The starting design was a 64-residue minibinder modelled against a DUF2284 domain-containing protein from Phascolarctobacterium.

Target sequence: MRNDECVSGLENIISKNSFMSLIFIRNEDFVYEERVQLNCFYCSRYNTKWTCPPKIPPINYKKIISEYNNLYILKYERNFQKEDFDVVRNESTNAIHRTLLQMEKFLYINNNSLAISFIGGSCKLCKNGCGKERCNNPGMARIPLEATGVNVIKTLENIGIKVQFPIKDRFYRYGLIAW

Starting binder sequence: MTFEEFKNSPDYEEDKYQFAYFLDLMGLSAFGEDDDSDDDDYEFDNFPPVRLEQHFQEFLQYWN

Predicted structure:
Amino acid sequence: MRNDECVSGLENIISKNSFMSLIFIRNEDFVYEERVQLNCFYCSRYNTKWTCPPKIPPINYKKIISEYNNLYILKYERNFQKEDFDVVRNESTNAIHRTLLQMEKFLYINNNSLAISFIGGSCKLCKNGCGKERCNNPGMARIPLEATGVNVIKTLENIGIKVQFPIKDRFYRYGLIAW
Amino acid sequence: MTFEEFKNSPDYEEDKYQFAYFLDLMGLSAFGEDDDSDDDDYEFDNFPPVRLEQHFQEFLQYWN
């Protein structure tokens, strides 16, 4: 399948969700910082999820992502009120996760079997937390983009998206689809 | 402004979620034991003080 047909197929997947859009990104637009990965040691999720350090594969994620030429940010964007922040935070992670899985499946069945994705925020698939000895959903679990060492804020600036505070009434969350 | 000054300021309760959101974008969590909790209590003290201050100073670079 041609890449423009693949992009059209991905756009069809998100067409019913007004919160979602795809943004083309190049390998050179990514900002990788080892301190982003180091910060995971101090995160409350460290050693609590199979998709977070130190449980994730100890491999070079920058090198893996750099092997892909078709790279798109999946952006979740919606109106929100301050009172809804925590709910929207969790919903956005789940929405990105489900959508990326649908995108991977579409790409896989259309001769892009090496397609990969990275979610926004930590994996929330298991309501009662992660399995103690192994992941309960290894086929569906995905690693956060932030766990690869990507500085999301600086990466977005490279593609013309300026992150500013205070946030007013728009919430954003970002994932990555690559093939 | 330091994080301690922010925490003791009258704006803290209104604006603390802004800093929690910045941390989320950086792949960090200021949330407590339960990632799926909807409560708004943030556990900034989980970070070493020097690193918390560094994160807060970086956050302020994006504050207008």
């Amino acid at each position: 399948m041609r890449n423009d047909e693949c992009v059209s197929g991905l756009e069809n997947i998100i067409s019913k969700n007004s919160f979602m859009s795809l943004i083309f990104i190049r390998n050179e637009d990514f900002v990788y910082e080892e301190r982003v990965q180091l910060n995971c040691f101090y995160c409350s999720r460290y050693n609590t999820k199979w998709t977070c350090p130190p449980k994730i594969p100890p491999i070079n994620y920058k090198k893996i992502i750099s092997e892909y030429n078709n790279l798109y940010i999946l952006k979740y964007e919606r109106n929100f009120q301050k009172e809804d922040f925590d709910v929207v935070r969790n919903e956005s992670t789940n929405a990105i996760h489900r959508t990326l899985l649908q995108m991977e499946k579409f790409l896989y069945i259309n001769n892009n079997s090496l397609a990969i994705s990275f979610i926004g925020g930590s994996c929330k698939l298991c309501k009662n937390g992660c399995g103690k000895e192994r992941c309960n959903n290894p086929g569906m679990a995905r690693i956060p983009l932030e766990a690869t060492g990507v500085n999301v804020i600086k990466t977005l600036e490279n593609i013309g998206i300026k992150v500013q505070f205070p946030i007013k009434d728009r919430f954003y969350r970002y994932g990555l689809i690559a093939w | 402004m330091t994080f301690e000054e922010f925490k003791n300021s009258p704006d803290y309760e209104e604006d603390k979620y802004q800093f929690a959101y910045f941390l989320d974008l950086m792949g960090l969590s200021a949330f407590g034991e339960d990632d799926d909790s909807d409560d708004d209590d943030y556990e900034f003290d989980n970070f070493p003080p020097v690193r918390l201050e560094q994160h807060f100073q970086e956050f302020l670079q994006y504050w207008n």

The binder's second helix lay against target F85, I153, F165 and I167, with acidic side chains reaching target K82, R89 and R173. A long acidic loop passed target S44 and R45, and the third helix and tail ran from target R35 to F165. All structures and binding outcomes here were computational estimates, and none was measured. Each round changed the parent, meaning the best design so far, and residues are the binder's unless marked as the target's.

Round 1 made E58K in the third helix, where the glutamate formed a salt bridge with target R35. Relative to the parent, predicted binding was essentially unchanged. The lysine found no steady partner, suggesting that this bridge contributed little.

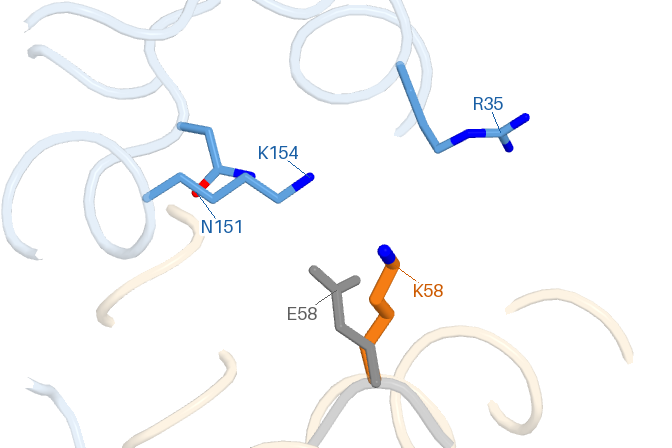
E58K near target R35, N151 and K154, with the old side chain gray, the new one orange and target residues blue. Only one of the repeated predictions is pictured each time, with dashes for its possible hydrogen bonds; the description keeps to bonds found in a majority of the models.

Round 2 combined Y21W, F22L, L28D and S29N. Y21 lay among target F85, F165, I167 and F171 and hydrogen-bonded to the backbone of target Y172. F22 touched target I153 and F165, L28 target N39, and S29 target R45. The changes left the modelled hold looser. W21 kept its aromatic neighbours but lost the hydrogen bond, and M26 lost its packing. The missing tyrosine hydroxyl may have mattered, although no change was isolated.

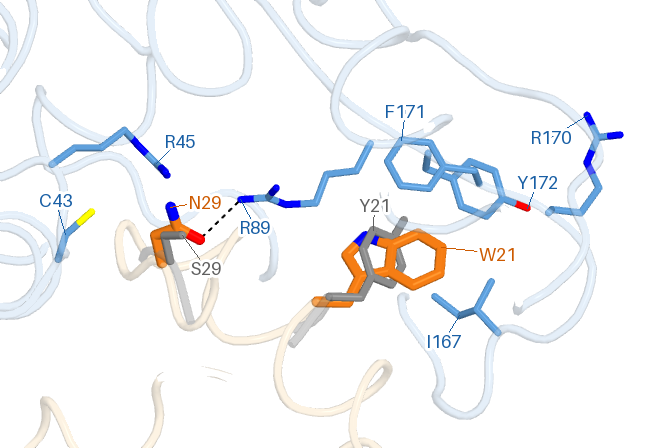
Y21W and S29N with target C43, R45, I167, F171 and Y172.

Round 3 made D24E in the second helix, where the aspartate paired with target R89 and R173. This was a predicted gain for binding, and the variant became the parent. E24 kept both bridges, while Y17, M26 and S29 gained hydrogen bonds to target I167, N39 and S44, respectively. The extra methylene may have let the carboxylate reach the arginines while neighbouring backbone settled more favourably.

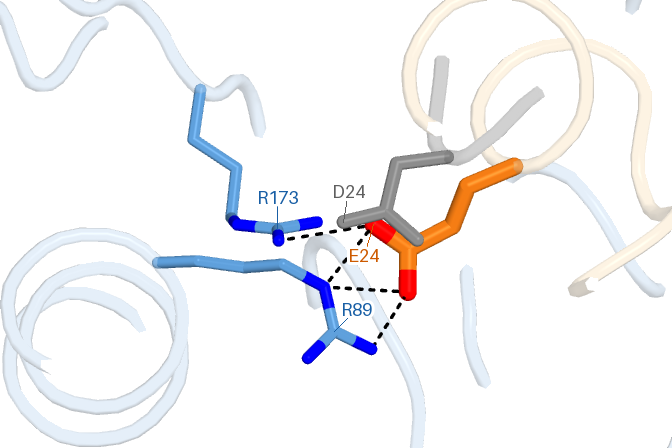
D24E with target R89 and R173.

Round 4 combined E13R, E14D, D34S and Y62F. E13 grazed target K82, E14 formed a salt bridge with it, and D34 had no steady partner. Y62 touched target I153 and hydrogen-bonded to target E157. The binder appeared in the model to bind about as tightly as the parent. D14 kept the bridge, and F62 kept its I153 contact and a backbone bond to target F165, so the hydroxyl seemed dispensable.

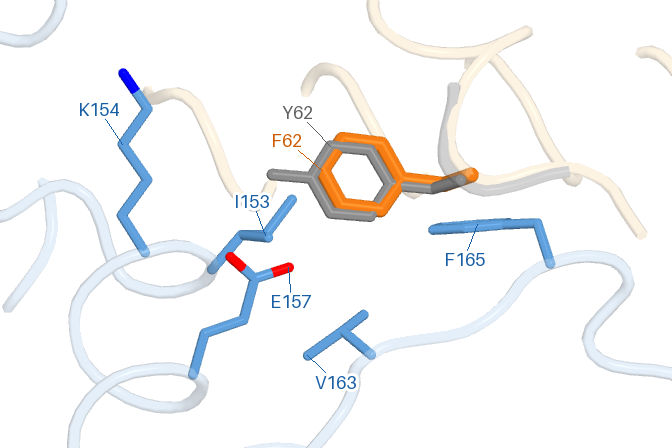
Y62F with target I153, E157 and F165.

Round 5 made Y17W. This second-helix tyrosine rested on target K82, F85 and I167 and hydrogen-bonded to the I167 backbone. Predicted binding stayed about level. The larger ring lost that bond but reached target F80, possibly an even trade.

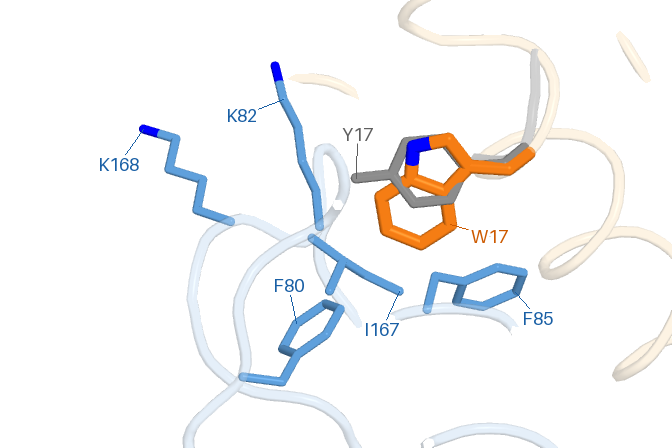
Y17W with target F80, K82, F85 and I167.

Round 6 made L28A at the start of the long loop, where the leucine touched target N39. The computed hold tightened, and the change was carried forward. Alanine touched both target N39 and C43, while E43 and N46 gained hydrogen bonds to target S44, and N46 another to the backbone of target Y42. Less bulk probably let the loop sit closer.

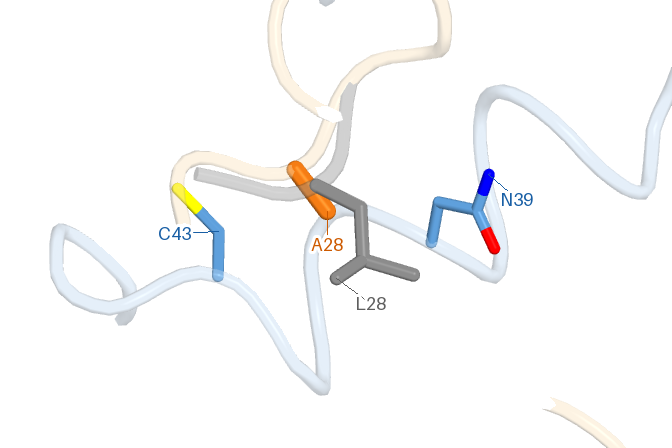
L28A with target N39 and C43.

Round 7 made F31M, replacing a loop residue that lay against target F85 and R89 and hydrogen-bonded through its backbone to target R45. The change was neutral for predicted binding. Methionine preserved these contacts, suggesting that a flexible hydrophobic chain could stand in for the ring.

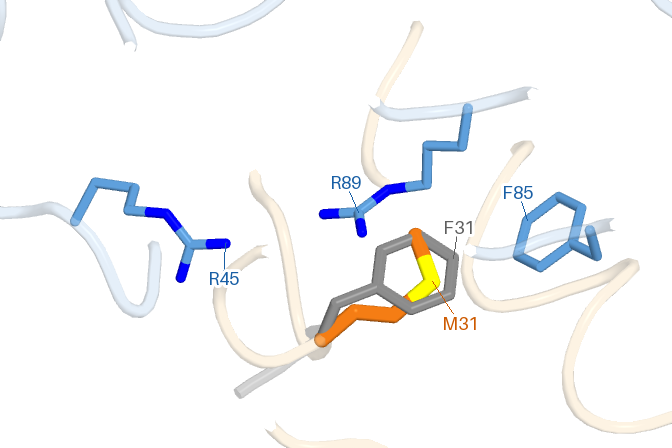
F31M with target R45, F85 and R89.

Round 8 combined F22M, E24G, F31L and E58N. F22 touched target I153 and F165, F31 touched target F85 and R89, and the glutamates paired with target arginines. The binder was predicted to bind far less tightly, and could not be placed reliably. Glycine removed the charge facing target R89 and R173 and could have destabilized the helix, but the cause remained unresolved.

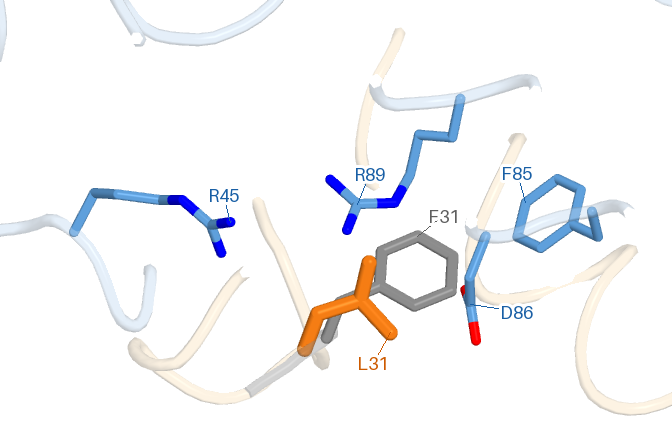
F31L with target R45, F85, D86 and R89.

Round 9 combined Q18F, F22L, R51D and E58Y. Q18 lay along target F165 to I167, hydrogen-bonding to the I167 backbone, and F22 touched target I153 and F165. R51 contacted target L38, N39 and Y42, and E58 paired with target R35. Predicted binding deteriorated sharply, with no dependable binding arrangement. Phenylalanine could not supply the glutamine's hydrogen bond, one possible cause among several.

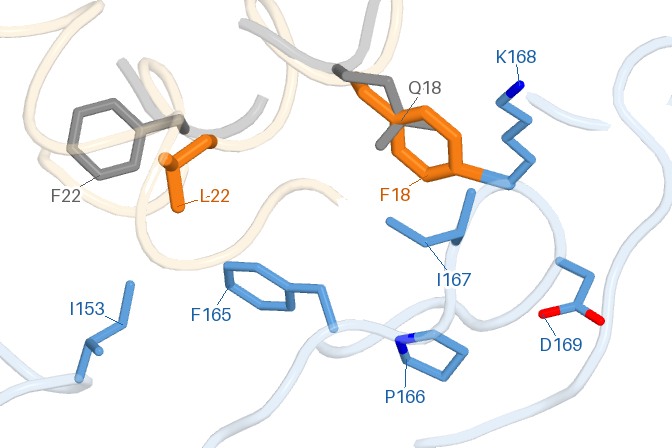
Q18F and F22L with target I153, F165, P166 and I167.

Round 10 combined E14Y, E43D, N46Q and E58D. E14 and E58 paired with target K82 and R35, respectively. E43 and N46 hydrogen-bonded to target S44, and N46 also to target Y42. The modelled hold became much looser. D58 kept its bridge, but Y14 merely touched the lysine, the hydrogen bonds from positions 43 and 46 disappeared, and D40 approached the like-charged target D86. These polar losses may have added up.

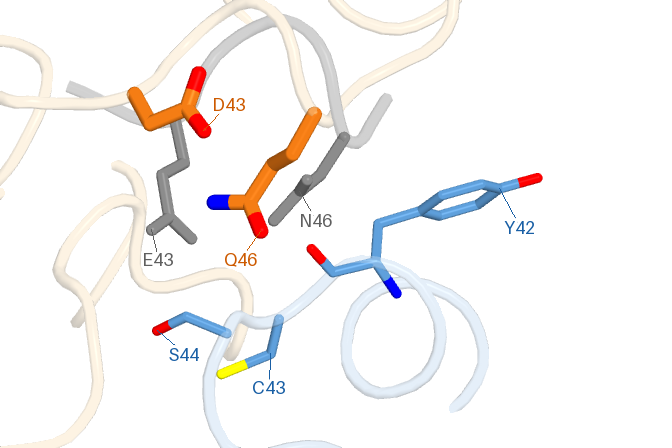
N46Q and E43D with target Y42, C43 and S44.

Round 11 made Y17E, replacing the ring that lay against target K82, F85 and I167. The change was about neutral in the prediction. E17 retained only the F85 packing and sat near the acidic target D86, while Y21 gained contact with target R89. Position 17 evidently contributed less than its contacts implied.

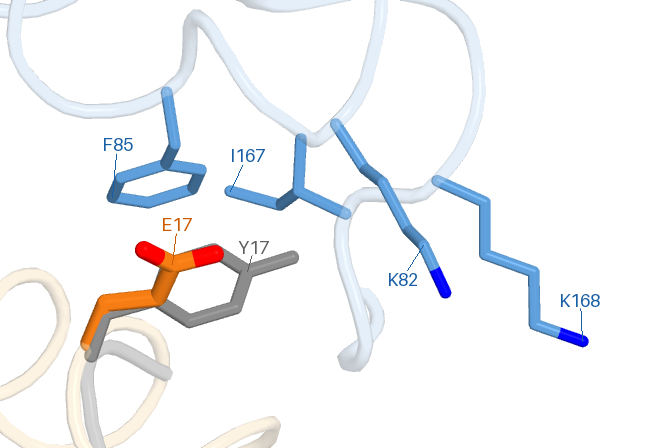
Y17E with target K82, F85 and I167.

Round 12 combined Q18S, A28F, R51E and W63Y. Q18 and W63 both touched target F165 and P166, A28 touched target N39 and C43, and R51 contacted target L38, N39 and Y42. The binder appeared in the model to bind less tightly. S18 kept the hydrogen bond to target I167, but S18, Y21 and Y63 all lost contact with target F165, and E51 had no steady partner. F28 reached target Y42 as loop hydrogen bonds were lost. Thinner packing and a crowded loop were both plausible causes.

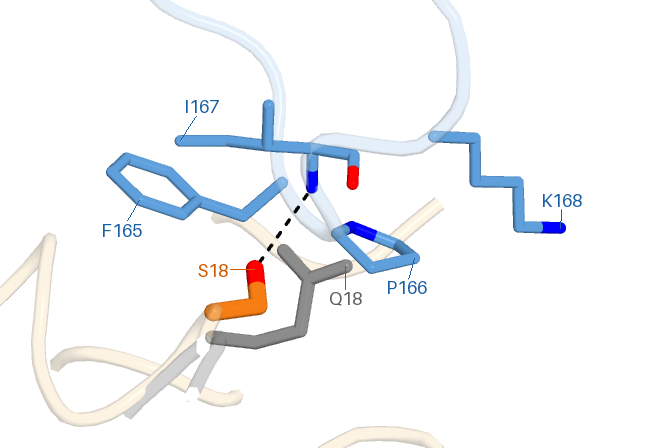
Q18S with target F165, P166 and I167.

Round 13 made H55E in the third helix, where the histidine hydrogen-bonded to target N39. Predicted binding remained much as before. E55 kept that bond and paired with target R35, and E58 reached target K154. However, R51 lost contact with target Y42 and sat near the like-charged target R35, perhaps cancelling the benefit.

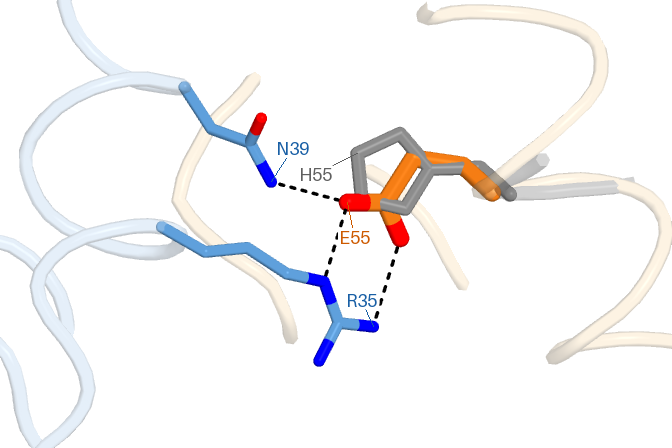
H55E with target R35 and N39.

Round 14 made S29N at a loop position whose backbone hydrogen-bonded to target S44. The computed hold stayed about as it was. N29 kept this bonding and touched target R45, though nearby hydrogen bonds were lost. An interaction made through the backbone probably depended little on which small polar side chain was present.

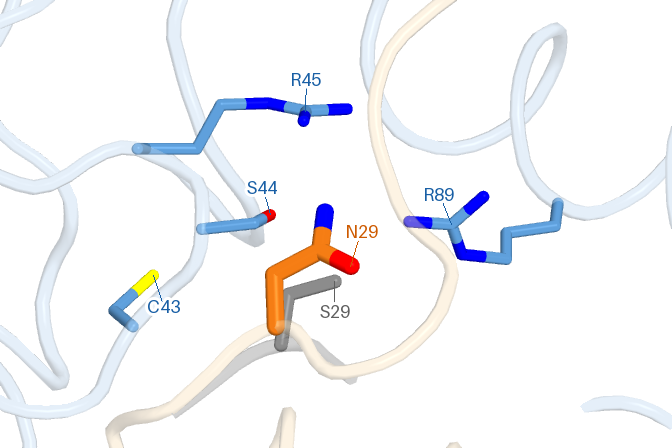
S29N with target C43, S44, R45 and R89.

Round 15 combined Y17P, E24V, R51D and E58V. Y17 touched target K82, F85 and I167, E24 paired with target R89 and R173, R51 contacted target L38, N39 and Y42, and E58 paired with target R35. The set was a predicted loss for binding. Both valines gave up their bridges, although D51 formed one with target R35, and P17 touched only target F85. Since positions 17 and 58 had tolerated other changes, losing the charge at 24 or putting proline in a helix seemed likely contributors.

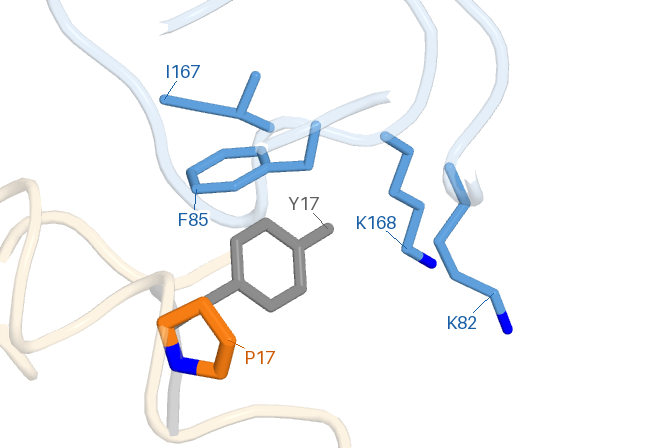
Y17P with target K82, F85 and I167.

Round 16 combined E24D, M26E, G27E and F59Q. E24 paired with target R89 and R173, M26 contacted target N39 and N151, and F59 lay against target F165. G27 only brushed the target, around N39, C43 and E146. The binder was predicted to bind much less tightly, and its placement was uncertain. Aspartate at 24 had been tolerated at the start, so suspicion fell on the added charges in a close-fitting turn and the loss of the F59 ring.

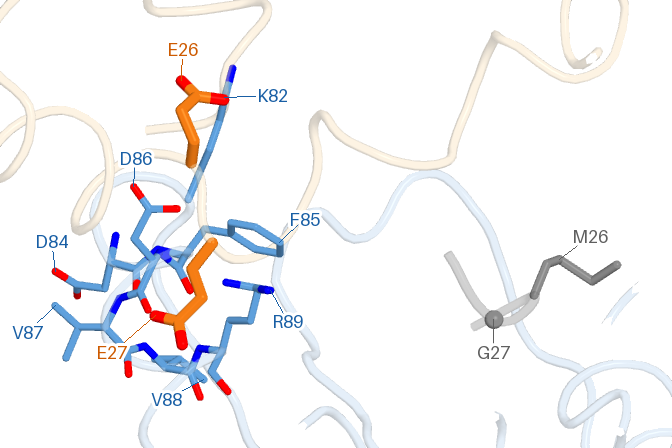
M26E and G27E, with the variant laid onto the parent's pose and target K82, F85, D86 and R89 drawn.

Round 17 combined S29N, A30V, N46R and H55E. S29 bonded through its backbone to target S44, which A30 grazed. N46 hydrogen-bonded to target Y42 and S44, and H55 to target N39. Predicted binding improved, and the variant became the parent. R46 lay along target Y42, C43 and S44, E55 paired with target R35, and N29 kept its backbone bonding, while V30 had no steady contact. Because S29N and H55E had each been neutral alone, the arginine's packing was a plausible source of the gain, but A30V or a combined effect could not be excluded.

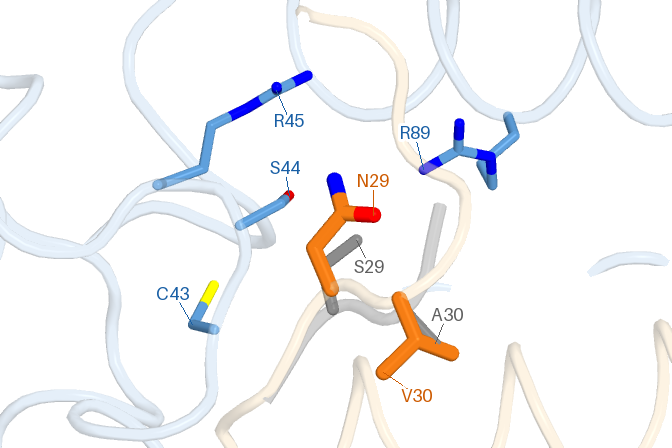
S29N and A30V with target C43, S44, R45 and R89.

Round 18 made Y17E in this new parent, where the tyrosine still touched target K82, F85 and I167. The modelled hold was essentially unaltered. E17 kept the F85 contact and took over the salt bridge to target K82 from E14, apparently exchanging one partner for another.

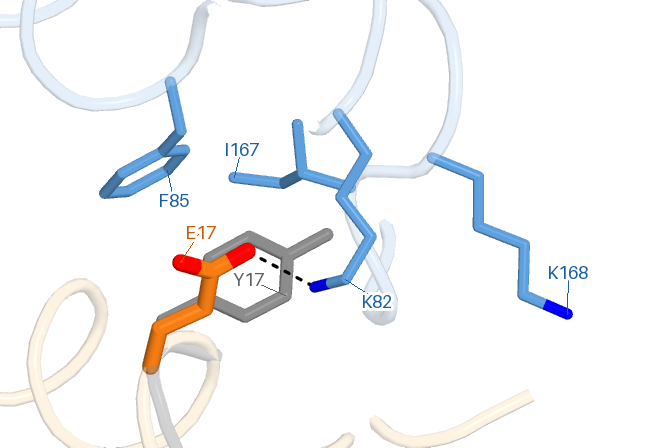
Y17E with target K82, F85 and I167.

The best design was that of round 17, carrying D24E, L28A, S29N, A30V, N46R and H55E. It had a confidently modelled interface and was predicted to bind far better than the start.

Final binder sequence: MTFEEFKNSPDYEEDKYQFAYFLELMGANVFGEDDDSDDDDYEFDRFPPVRLEQEFQEFLQYWN

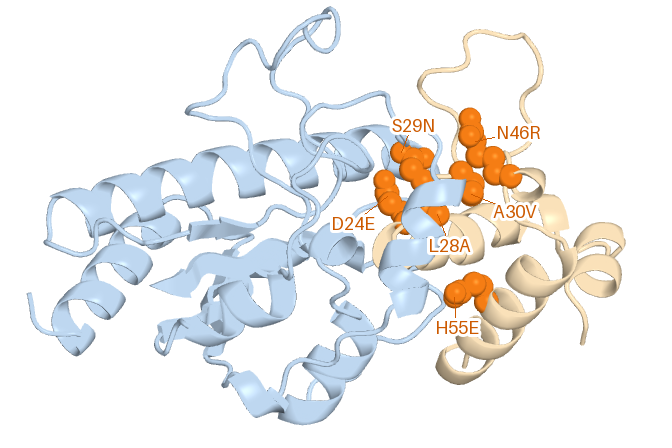
The final complex, with the target pale blue, the binder pale orange and side chains that differ from the start as orange spheres.

Overall, the predictions favoured glutamate at binder position 24, facing target R89 and R173, and a small side chain at 28, beside target N39 and C43. These were the only individually demonstrated gains in the models. They also favoured keeping Q18, Y21, F22, F59 and W63 around target F165, with hydrogen bonds from Q18 and Y21 to the target backbone, although that evidence came from combined changes. Arginine at 46, along target Y42 to S44, and glutamate at 55, near target R35, were favoured only as part of a set.

Positions 17 and 58 tolerated quite different side chains, while 29, 31 and 62 accepted conservative changes. The predictions argued against sets that removed the acid at 24, put bulk or charge at 26 to 28, placed proline in the second helix, or thinned the packing around target F165.